Nanobody substitutions at the interface with a DUF3764 domain-containing protein

The starting design is a nanobody whose three CDR loops rest against helices and strands of the target, a DUF3764 domain-containing protein from Chloroflexota. All structures and outcomes here are computed rather than measured, with each effect taken from a comparison of predicted interfaces. Numbering is sequential along each chain, not by an antibody scheme.

Target: MSTIMVINNTVEDYDRWRAIFDSQKDARLEYGIVQKALYQNKAEPNKVIGIFEVEDMARVQAYMKHIEEAGIMDDAGLIDNQATPVNDVS

Starting design: QVQLVESGGGPVEAGGSLRLSCAASGRTFFIFAMAWFRQAPGKEREFLSVLRWFTGSTSIADSVKGRFTMSRDPAKITVYLQMNGLKPEDTAVYYCAAASTFIRSDGSSPSDYADWGQGTQVTVSS

Structure prediction before any mutation:
């Protein structure tokens, strides 16, 4: 059963982060992570909200290992990341 | 929130060894790092070691390098601090800390961590 994750990121520079984020699309799909939405805070352009559907939380942890080992979080200028699993109550 | 419980402290003779444990529970799904700090009476909290959870990589403070080693058991969501060659100046309360967000720094600042254990006393006698 899949899980919906709400991701709140604060980044150093949106355009820099976005380029690296986009480069990771195929990698995320290999780990069963599907982007459903991406929002940028109107008042604070370096704050980003992502909605992802994840196939398996163990595979998410494997993806996190991949991006940490590759230095991708540092390259993207990630300052803060908070992940919240949520229920769809619509 | 993450609850952290340290164990393994106590009295030990100089030159001896102890292994501290810190078990994490609660909302542990996205622990990014766990760390050990200590605080001796009248001193500021001192960084000892950090373990990056997803890679398993560790860093250790120069002051204890070669004597202290950090490790983990991912199945139990537990970290350990193996302390060898203990000295009277190692006497302190030892704290476990956890970060549930990405740590951009080297992880050596107490402000990097939102969740802390109660601490366990280590007393090294000569």
């Amino acid at each position: 059963m899949s899980t919906i994750m709400v991701i709140n990121n604060t980044v150093e520079d949106y355009d820099r982060w976005r380029a690296i984020f986009d480069s990771q699309k195929d990698a995320r799909l290999e780990y069963g992570i599907v982007q459903k939405a991406l929002y940028q805070n109107k008042a604070e352009p370096n704050k980003v909200i992502g909605i992802f559907e994840v196939e398996d939380m163990a595979r998410v942890q494997a993806y996190m290992k991949h991006i940490e080992e590759a230095g991708i979080m540092d390259d993207a200028g990630l300052i803060d990341n908070q992940a919240t699993p949520v229920n769809d109550v619509s | 929130q993450v609850q952290l419980v340290e164990s393994g402290g106590g009295p030990v003779e100089a030159g001896g060894s102890l292994r501290l444990s810190c078990a994490a529970s609660g909302r542990t799904f996205f622990i990014f790092a766990m760390a050990w700090f200590r605080q001796a009476p009248g001193k500021e909290r001192e960084f000892l070691s950090v373990l990056r959870w997803f890679t398993g990589s560790t860093s250790i403070a120069d002051s204890v390098k070669g004597r202290f080693t950090m490790s983990r058991d991912p199945a139990k969501i537990t970290v350990y601090l193996q302390m060898n060659g203990l000295k009277p100046e190692d006497t302190a309360v030892y704290y476990c800390a956890a970060a549930s967000t990405f740590i951009r720094s080297d992880g050596s600042s107490p402000s990097d961590y939102a969740d802390w254990g109660q601490g366990t006393q280590v007393t090294v006698s000569s």

In CDR1, Phe29 lies against target Met57 and hydrogen-bonds through its backbone to Gln61. Phe30 sits among target Met5, Met57, Val60 and Ala83, and Phe32 touches Met64 and Met73. CDR2 follows a helical stretch of the target, with Phe54 on Gln61, Met64 and Lys65, and Thr55 on Glu68 and Glu69. In CDR3, Thr101 lies along the target strand from Asp80 to Gln82, Phe102 contacts Met73 and Leu78, and Arg104 touches Ile79 and forms a salt bridge with Glu12. Substitutions are all in the nanobody, and each mutant is built on and compared with the current lead, initially this design.

The first mutant, F32Y, ranks better and becomes the current lead. The CDR1 ring keeps its contact with target Met64 and gives up Met73, while the added hydroxyl allows a hydrogen bond to Asn81. Binder Phe29 also gains contact with target Gln82, and Thr101 a hydrogen bond to Asp80. Tyrosine probably suits a site where a nonpolar helix residue adjoins a polar strand residue.

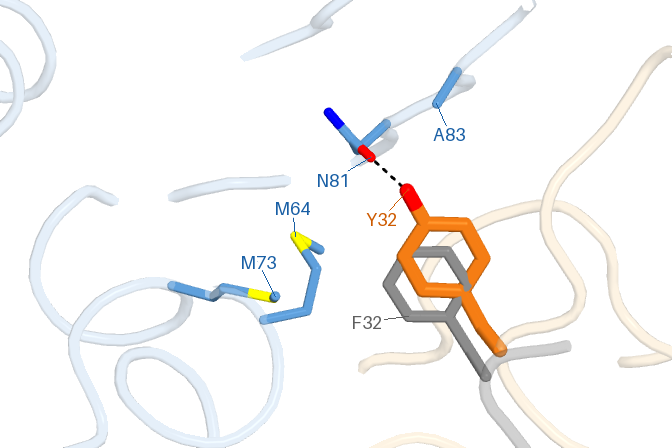
F32Y near target Met64, Met73, Asn81 and Ala83, with the old side chain gray, the new one orange and target residues blue. In every panel, a dashed line is a polar contact in that particular model; only those that persist from model to model count as bonds in the text.

Combining F29L, F30Y and S100N ranks far worse, and the model finds no reliable placement for the nanobody. In the lead, Phe29 rests on target Gln82, Ser100 only grazes Asn81 and Gln82, and Phe30 fills the nonpolar patch around Met5 and Val60. A hydroxyl may be unwelcome in that patch, but the three effects cannot be separated.

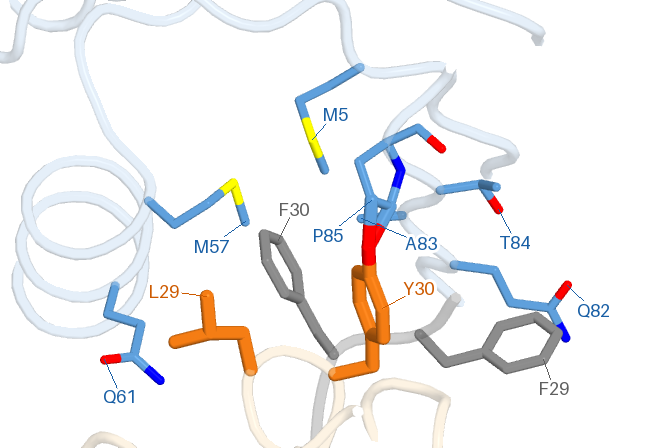
F30Y and F29L near target Met5, Met57, Gln61 and Ala83.

The T55V and F102D mutant also ranks far worse, with no dependable pose. Valine removes the threonine hydroxyl beside target Glu68, and aspartate puts a short, charged group where a ring lay on Met73 and Leu78. Losing that hydrophobic contact is a plausible cause, although the valine may contribute.

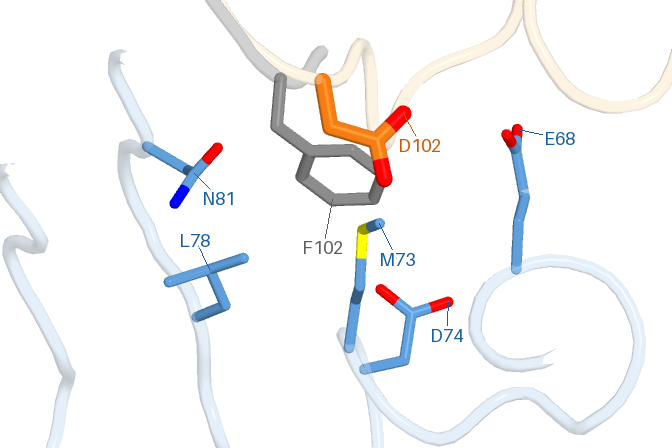
F102D laid onto the lead's pose, near target Met73, Asp74 and Leu78.

F54W, S100V and F102E together rank far worse and leave the docking uncertain. Glutamate again brings charge to target Met73 and Leu78. Tryptophan enlarges the ring that fitted against Gln61, Met64 and Lys65, and valine adds a branched side chain at the edge of the interface.

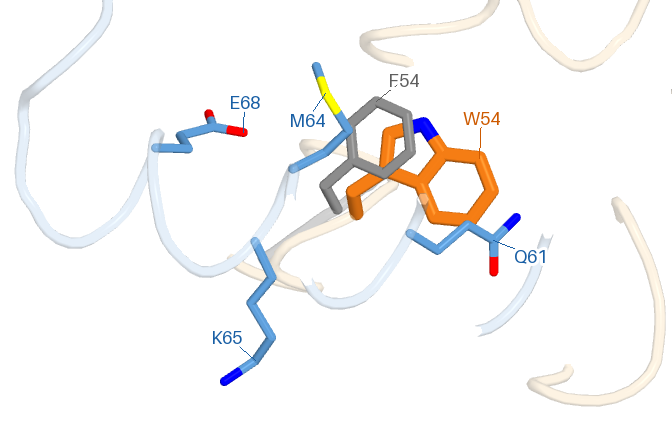
F54W laid onto the lead's pose, near target Gln61, Met64, Lys65 and Glu68.

On its own, T101D ranks far worse. Binder Thr101 touches and hydrogen-bonds to target Asp80 in the lead, whereas the mutant has no reliable pose. Aspartate would place one carboxylate next to another, so charge repulsion is the likely explanation.

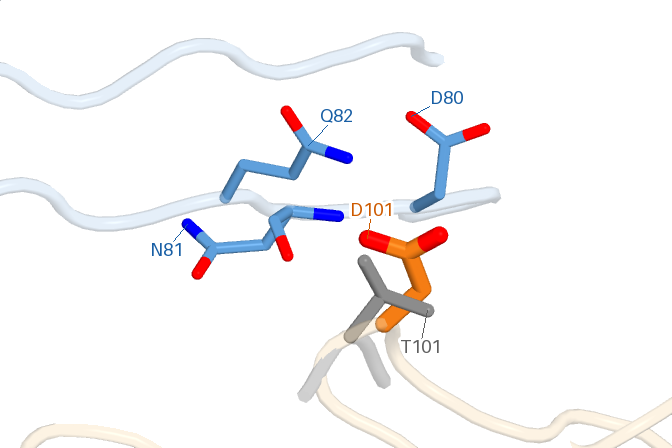
T101D beside target Asp80, Asn81 and Gln82.

Pairing Y32P with T55N gives a far worse rank and no settled complex. Proline cannot reproduce the tyrosine's contact with target Met64 or its bond to Asn81, and it may distort CDR1. The effect of asparagine in place of the threonine beside target Glu68 remains unknown.

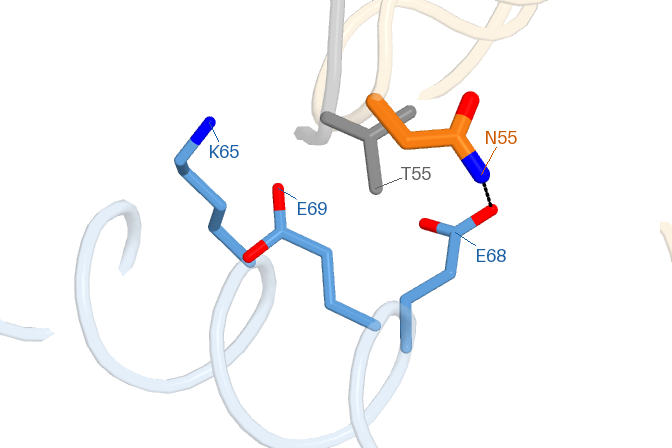
T55N near target Lys65, Glu68 and Glu69.

With F30W and F54W, the design ranks far worse and cannot be placed with confidence. Both positions stay aromatic, so size or shape may be the difficulty. The larger indole could crowd the target's Met5 and Val60 patch, the helix face at Gln61 and Met64, or both.

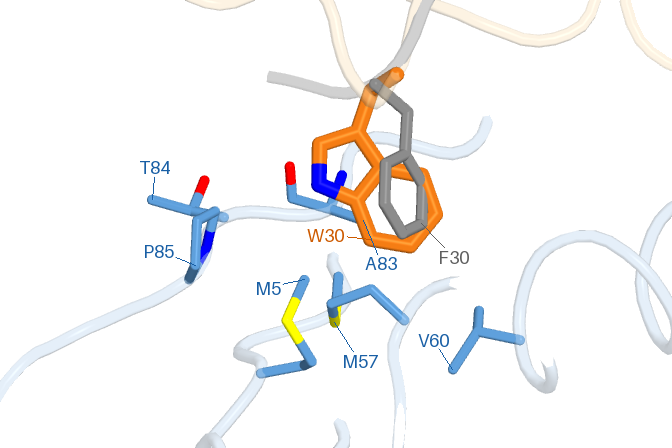
F30W among target Met5, Met57, Val60 and Ala83.

The mutant carrying F29N, F30Q and F102W ranks far worse, again without a trustworthy pose. Polar amides replace the CDR1 rings that lay on target Gln82 and on the nonpolar patch, while the CDR3 ring on Met73 and Leu78 grows. Glutamine seems a poor match for the patch, but no substitution is tested alone.

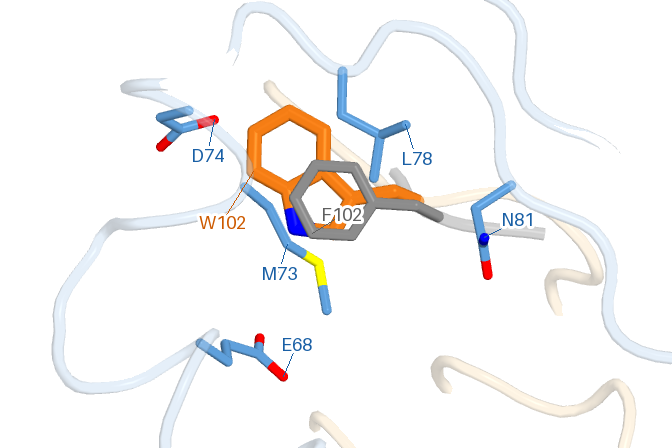
F102W laid onto the lead's pose, near target Met73, Asp74, Leu78 and Asn81.

F29D with F102W ranks better, and both are carried forward. Trp102 retains target Met73 and Leu78, extends to Ile79 and forms a backbone-to-backbone hydrogen bond with Asn81. Asp29 contacts target Pro85 instead of Gln82, and binder Thr101 loses its hold on Asp80. The broader ring may account for the gain, though Asp29 could share the credit. Since tryptophan is accommodated here, the previous mutant probably suffered from its CDR1 substitutions.

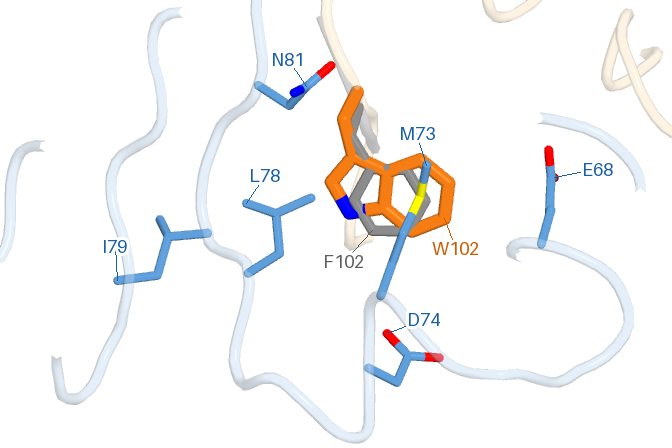
F102W beside target Met73, Leu78, Ile79 and Asn81.

Introducing D29M and R52D ranks far worse, and no reliable pose emerges. Methionine replaces the short acid on target Pro85. In CDR2, an arginine that only brushes target Glu68 becomes an aspartate, which could repel that glutamate.

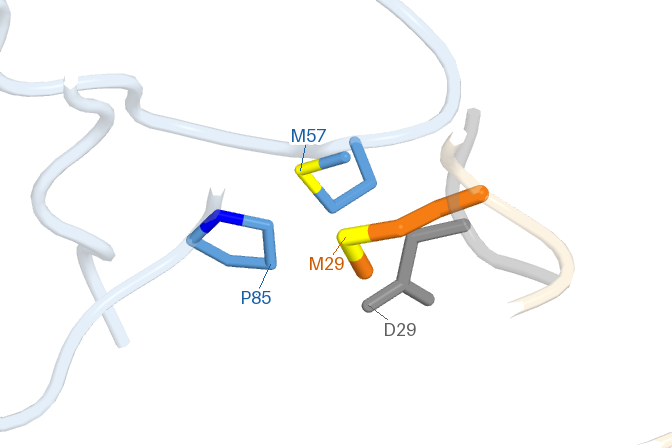
D29M laid onto the lead's pose, near target Met57 and Pro85.

The M34F and R52S mutant ranks better and takes over as the current lead. Ser52 hydrogen-bonds to target Glu68, suggesting that a short donor fits here better than the long arginine despite the latter's complementary charge. Position 34 has no steady target contact before or after, so any effect of Phe34 is presumably indirect. CDR3 also shifts its contacts: Trp102 adds target Asp80, and Arg104 gains hydrogen bonds to the backbones of Leu78 and Ile79, while Thr101 loses its packing against Gln82.

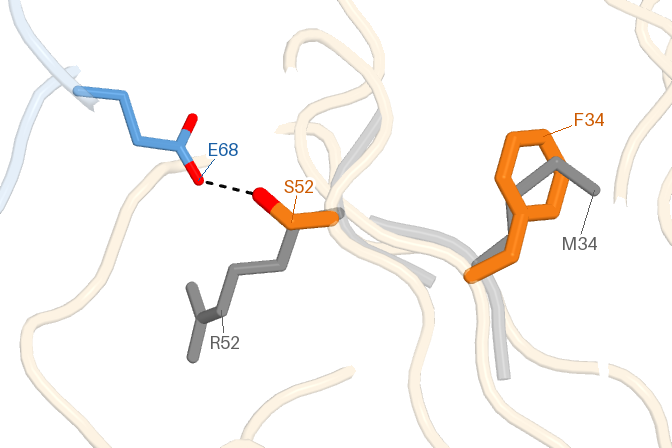
R52S and M34F, shown with target Glu68.

Three CDR3 substitutions, A99Q, S100T and A114G, together rank better and are kept. Positions 99 and 114 make no steady target contact in either design, and Thr100 only skims target Gln82. Binder Arg104 gains packing against target Ile79. A change in loop shape is possible, but the direct contacts do not explain the improvement.

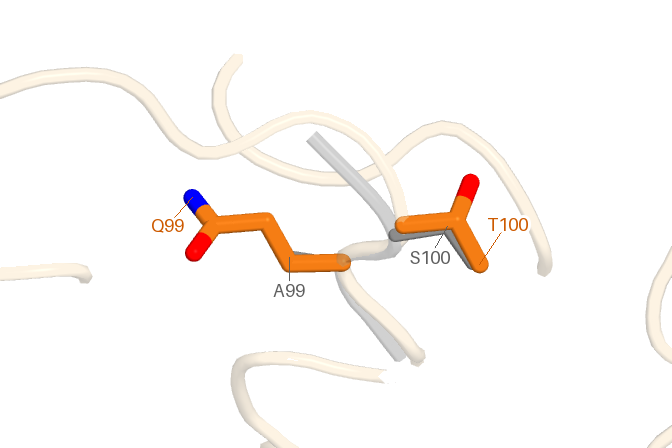
S100T and A99Q, with no target residue close enough to be drawn.

F54H plus W102I ranks far worse, with the binding mode unresolved. Histidine offers a smaller, more polar ring to target Gln61, Met64 and Lys65. Isoleucine remains hydrophobic but probably cannot cover the surface that tryptophan spans from Met73 to Asp80. Either loss could be responsible.

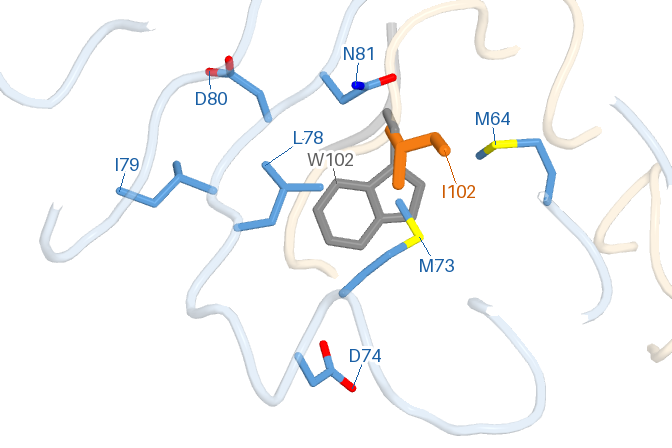
W102I laid onto the lead's pose, near target Met73, Leu78, Ile79 and Asp80.

The F30Y and S52G mutant ranks worse. Tyr30 keeps target Met57, Val60, Met64 and Ala83 but loses Met5, and Gly52 has no hydroxyl to bond with Glu68. Binder Tyr32 also leaves target Met64 and Thr55 leaves Glu69, although Trp102 gains packing on Asn81. Tyrosine can thus occupy the patch, apparently less completely than phenylalanine, but the lost serine bond may matter as much.

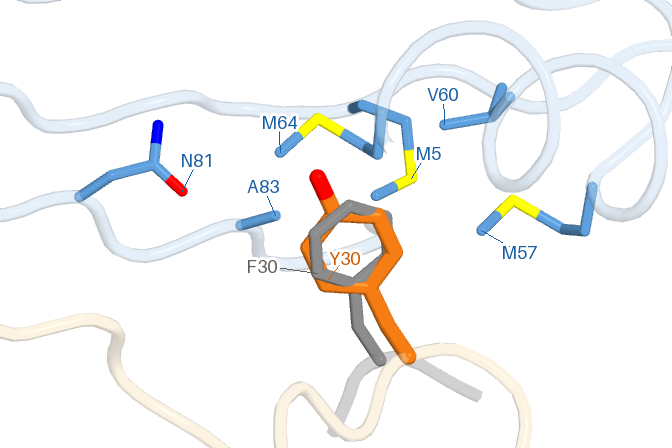
F30Y among target Met5, Met57, Val60, Met64 and Ala83.

Y32W combined with W102G ranks far worse, and the nanobody adopts a different pose. Trp32 leaves target Met64 and Asn81 for the patch of Met57, Val60, Gln61 and Ala83, hydrogen-bonding to Gln61 and Ala83. Gly102 makes only a backbone hydrogen bond with Ala83. These new contacts apparently cannot replace the hydrophobic anchor on Met73, Leu78 and Ile79.

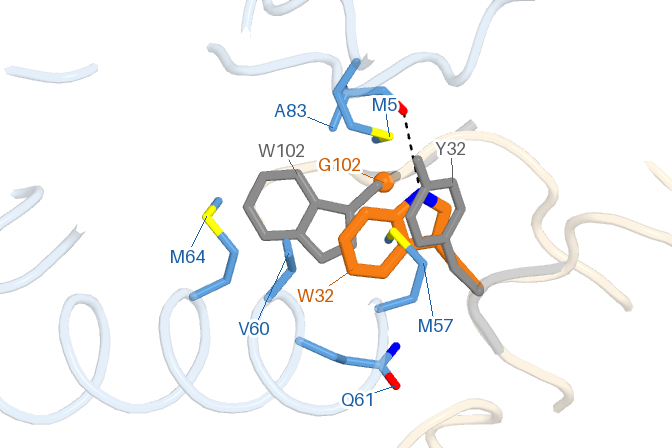
Y32W and W102G with the old binder laid onto the new pose, near target Met57, Val60, Gln61 and Ala83.

For D29G and Y32F, the rank is far worse. Phe32 still touches target Met64 but cannot bond to Asn81, which agrees with the earlier benefit of the tyrosine hydroxyl. However, Gly29 also loses the backbone hydrogen bond that Asp29 makes to target Gln61 in the lead, and only brushes Ala83 and Pro85. A more flexible CDR1 may add to the cost.

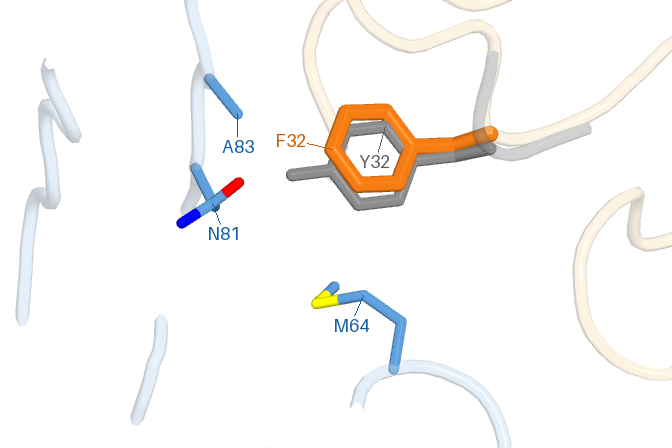
Y32F near target Met64, Asn81 and Ala83.

F30D, S52L and T100A jointly rank far worse and change the pose. Asp30 abandons the nonpolar patch for target Pro85, as might be expected of a charged group that is costly to bury. Leu52 loses the bond to Glu68 and merely grazes Gln61, while Ala100 has slight contact with Pro85.

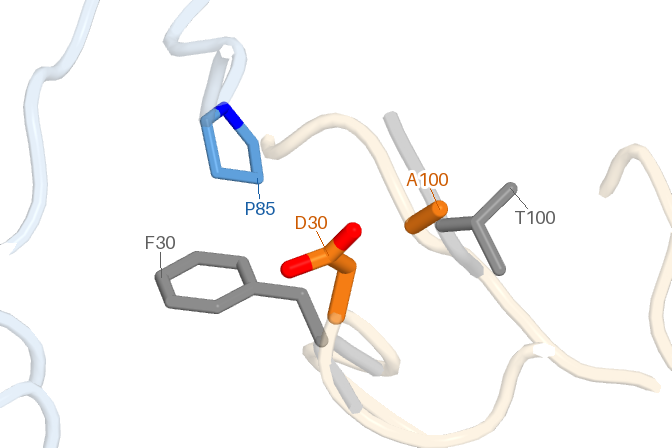
F30D and T100A with the old binder laid onto the new pose, near target Pro85.

The F30R, T101S and R104Y mutant ranks far worse and yields no credible pose. Arginine brings charge into the nonpolar patch, while serine trims a residue that by now hardly meets the target. Tyrosine cannot keep Arg104's salt bridge with target Glu12 and may disturb its bonds to the Leu78 and Ile79 backbone.

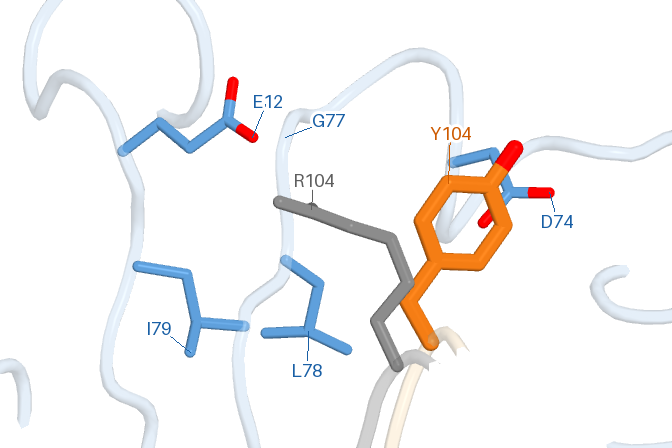
R104Y laid onto the lead's pose, near target Glu12, Leu78 and Ile79.

The best design overall carries F29D, Y32 from F32Y, M34F, R52S, A99Q, S100T, F102W and A114G. It ranks far better than the start, and its predicted interface is moderately confident.

Final design: QVQLVESGGGPVEAGGSLRLSCAASGRTDFIYAFAWFRQAPGKEREFLSVLSWFTGSTSIADSVKGRFTMSRDPAKITVYLQMNGLKPEDTAVYYCAAQTTWIRSDGSSPSDYGDWGQGTQVTVSS

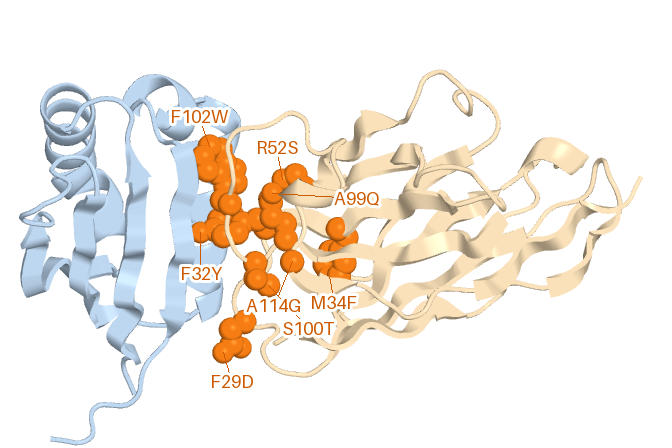
The whole final complex, with the target pale blue, the binder pale orange and side chains that differ from the start as orange spheres.

The predictions favor aromatic anchors matched to each part of this target: Phe30 in the patch of Met5, Met57, Val60, Met64 and Ala83, Phe54 on Gln61, Met64 and Lys65, and Trp102 across Met73, Leu78 and Ile79. Around them, they favor well-placed polar groups, with Tyr32 bonding to target Asn81, Ser52 to Glu68, and Arg104 to Glu12 and the backbone of Leu78 and Ile79. Asp29 on target Pro85 and Thr55 beside Glu68 and Glu69 complete the rim.

The models argue against aspartate at binder position 101 near target Asp80, and less directly at 52 near Glu68. They also disfavor charged or smaller side chains at 102, polar or bulkier replacements at 30 and 54, and loss of the tyrosine at 32. Only F32Y and T101D are tested singly, so the other preferences are inferences from combined substitutions.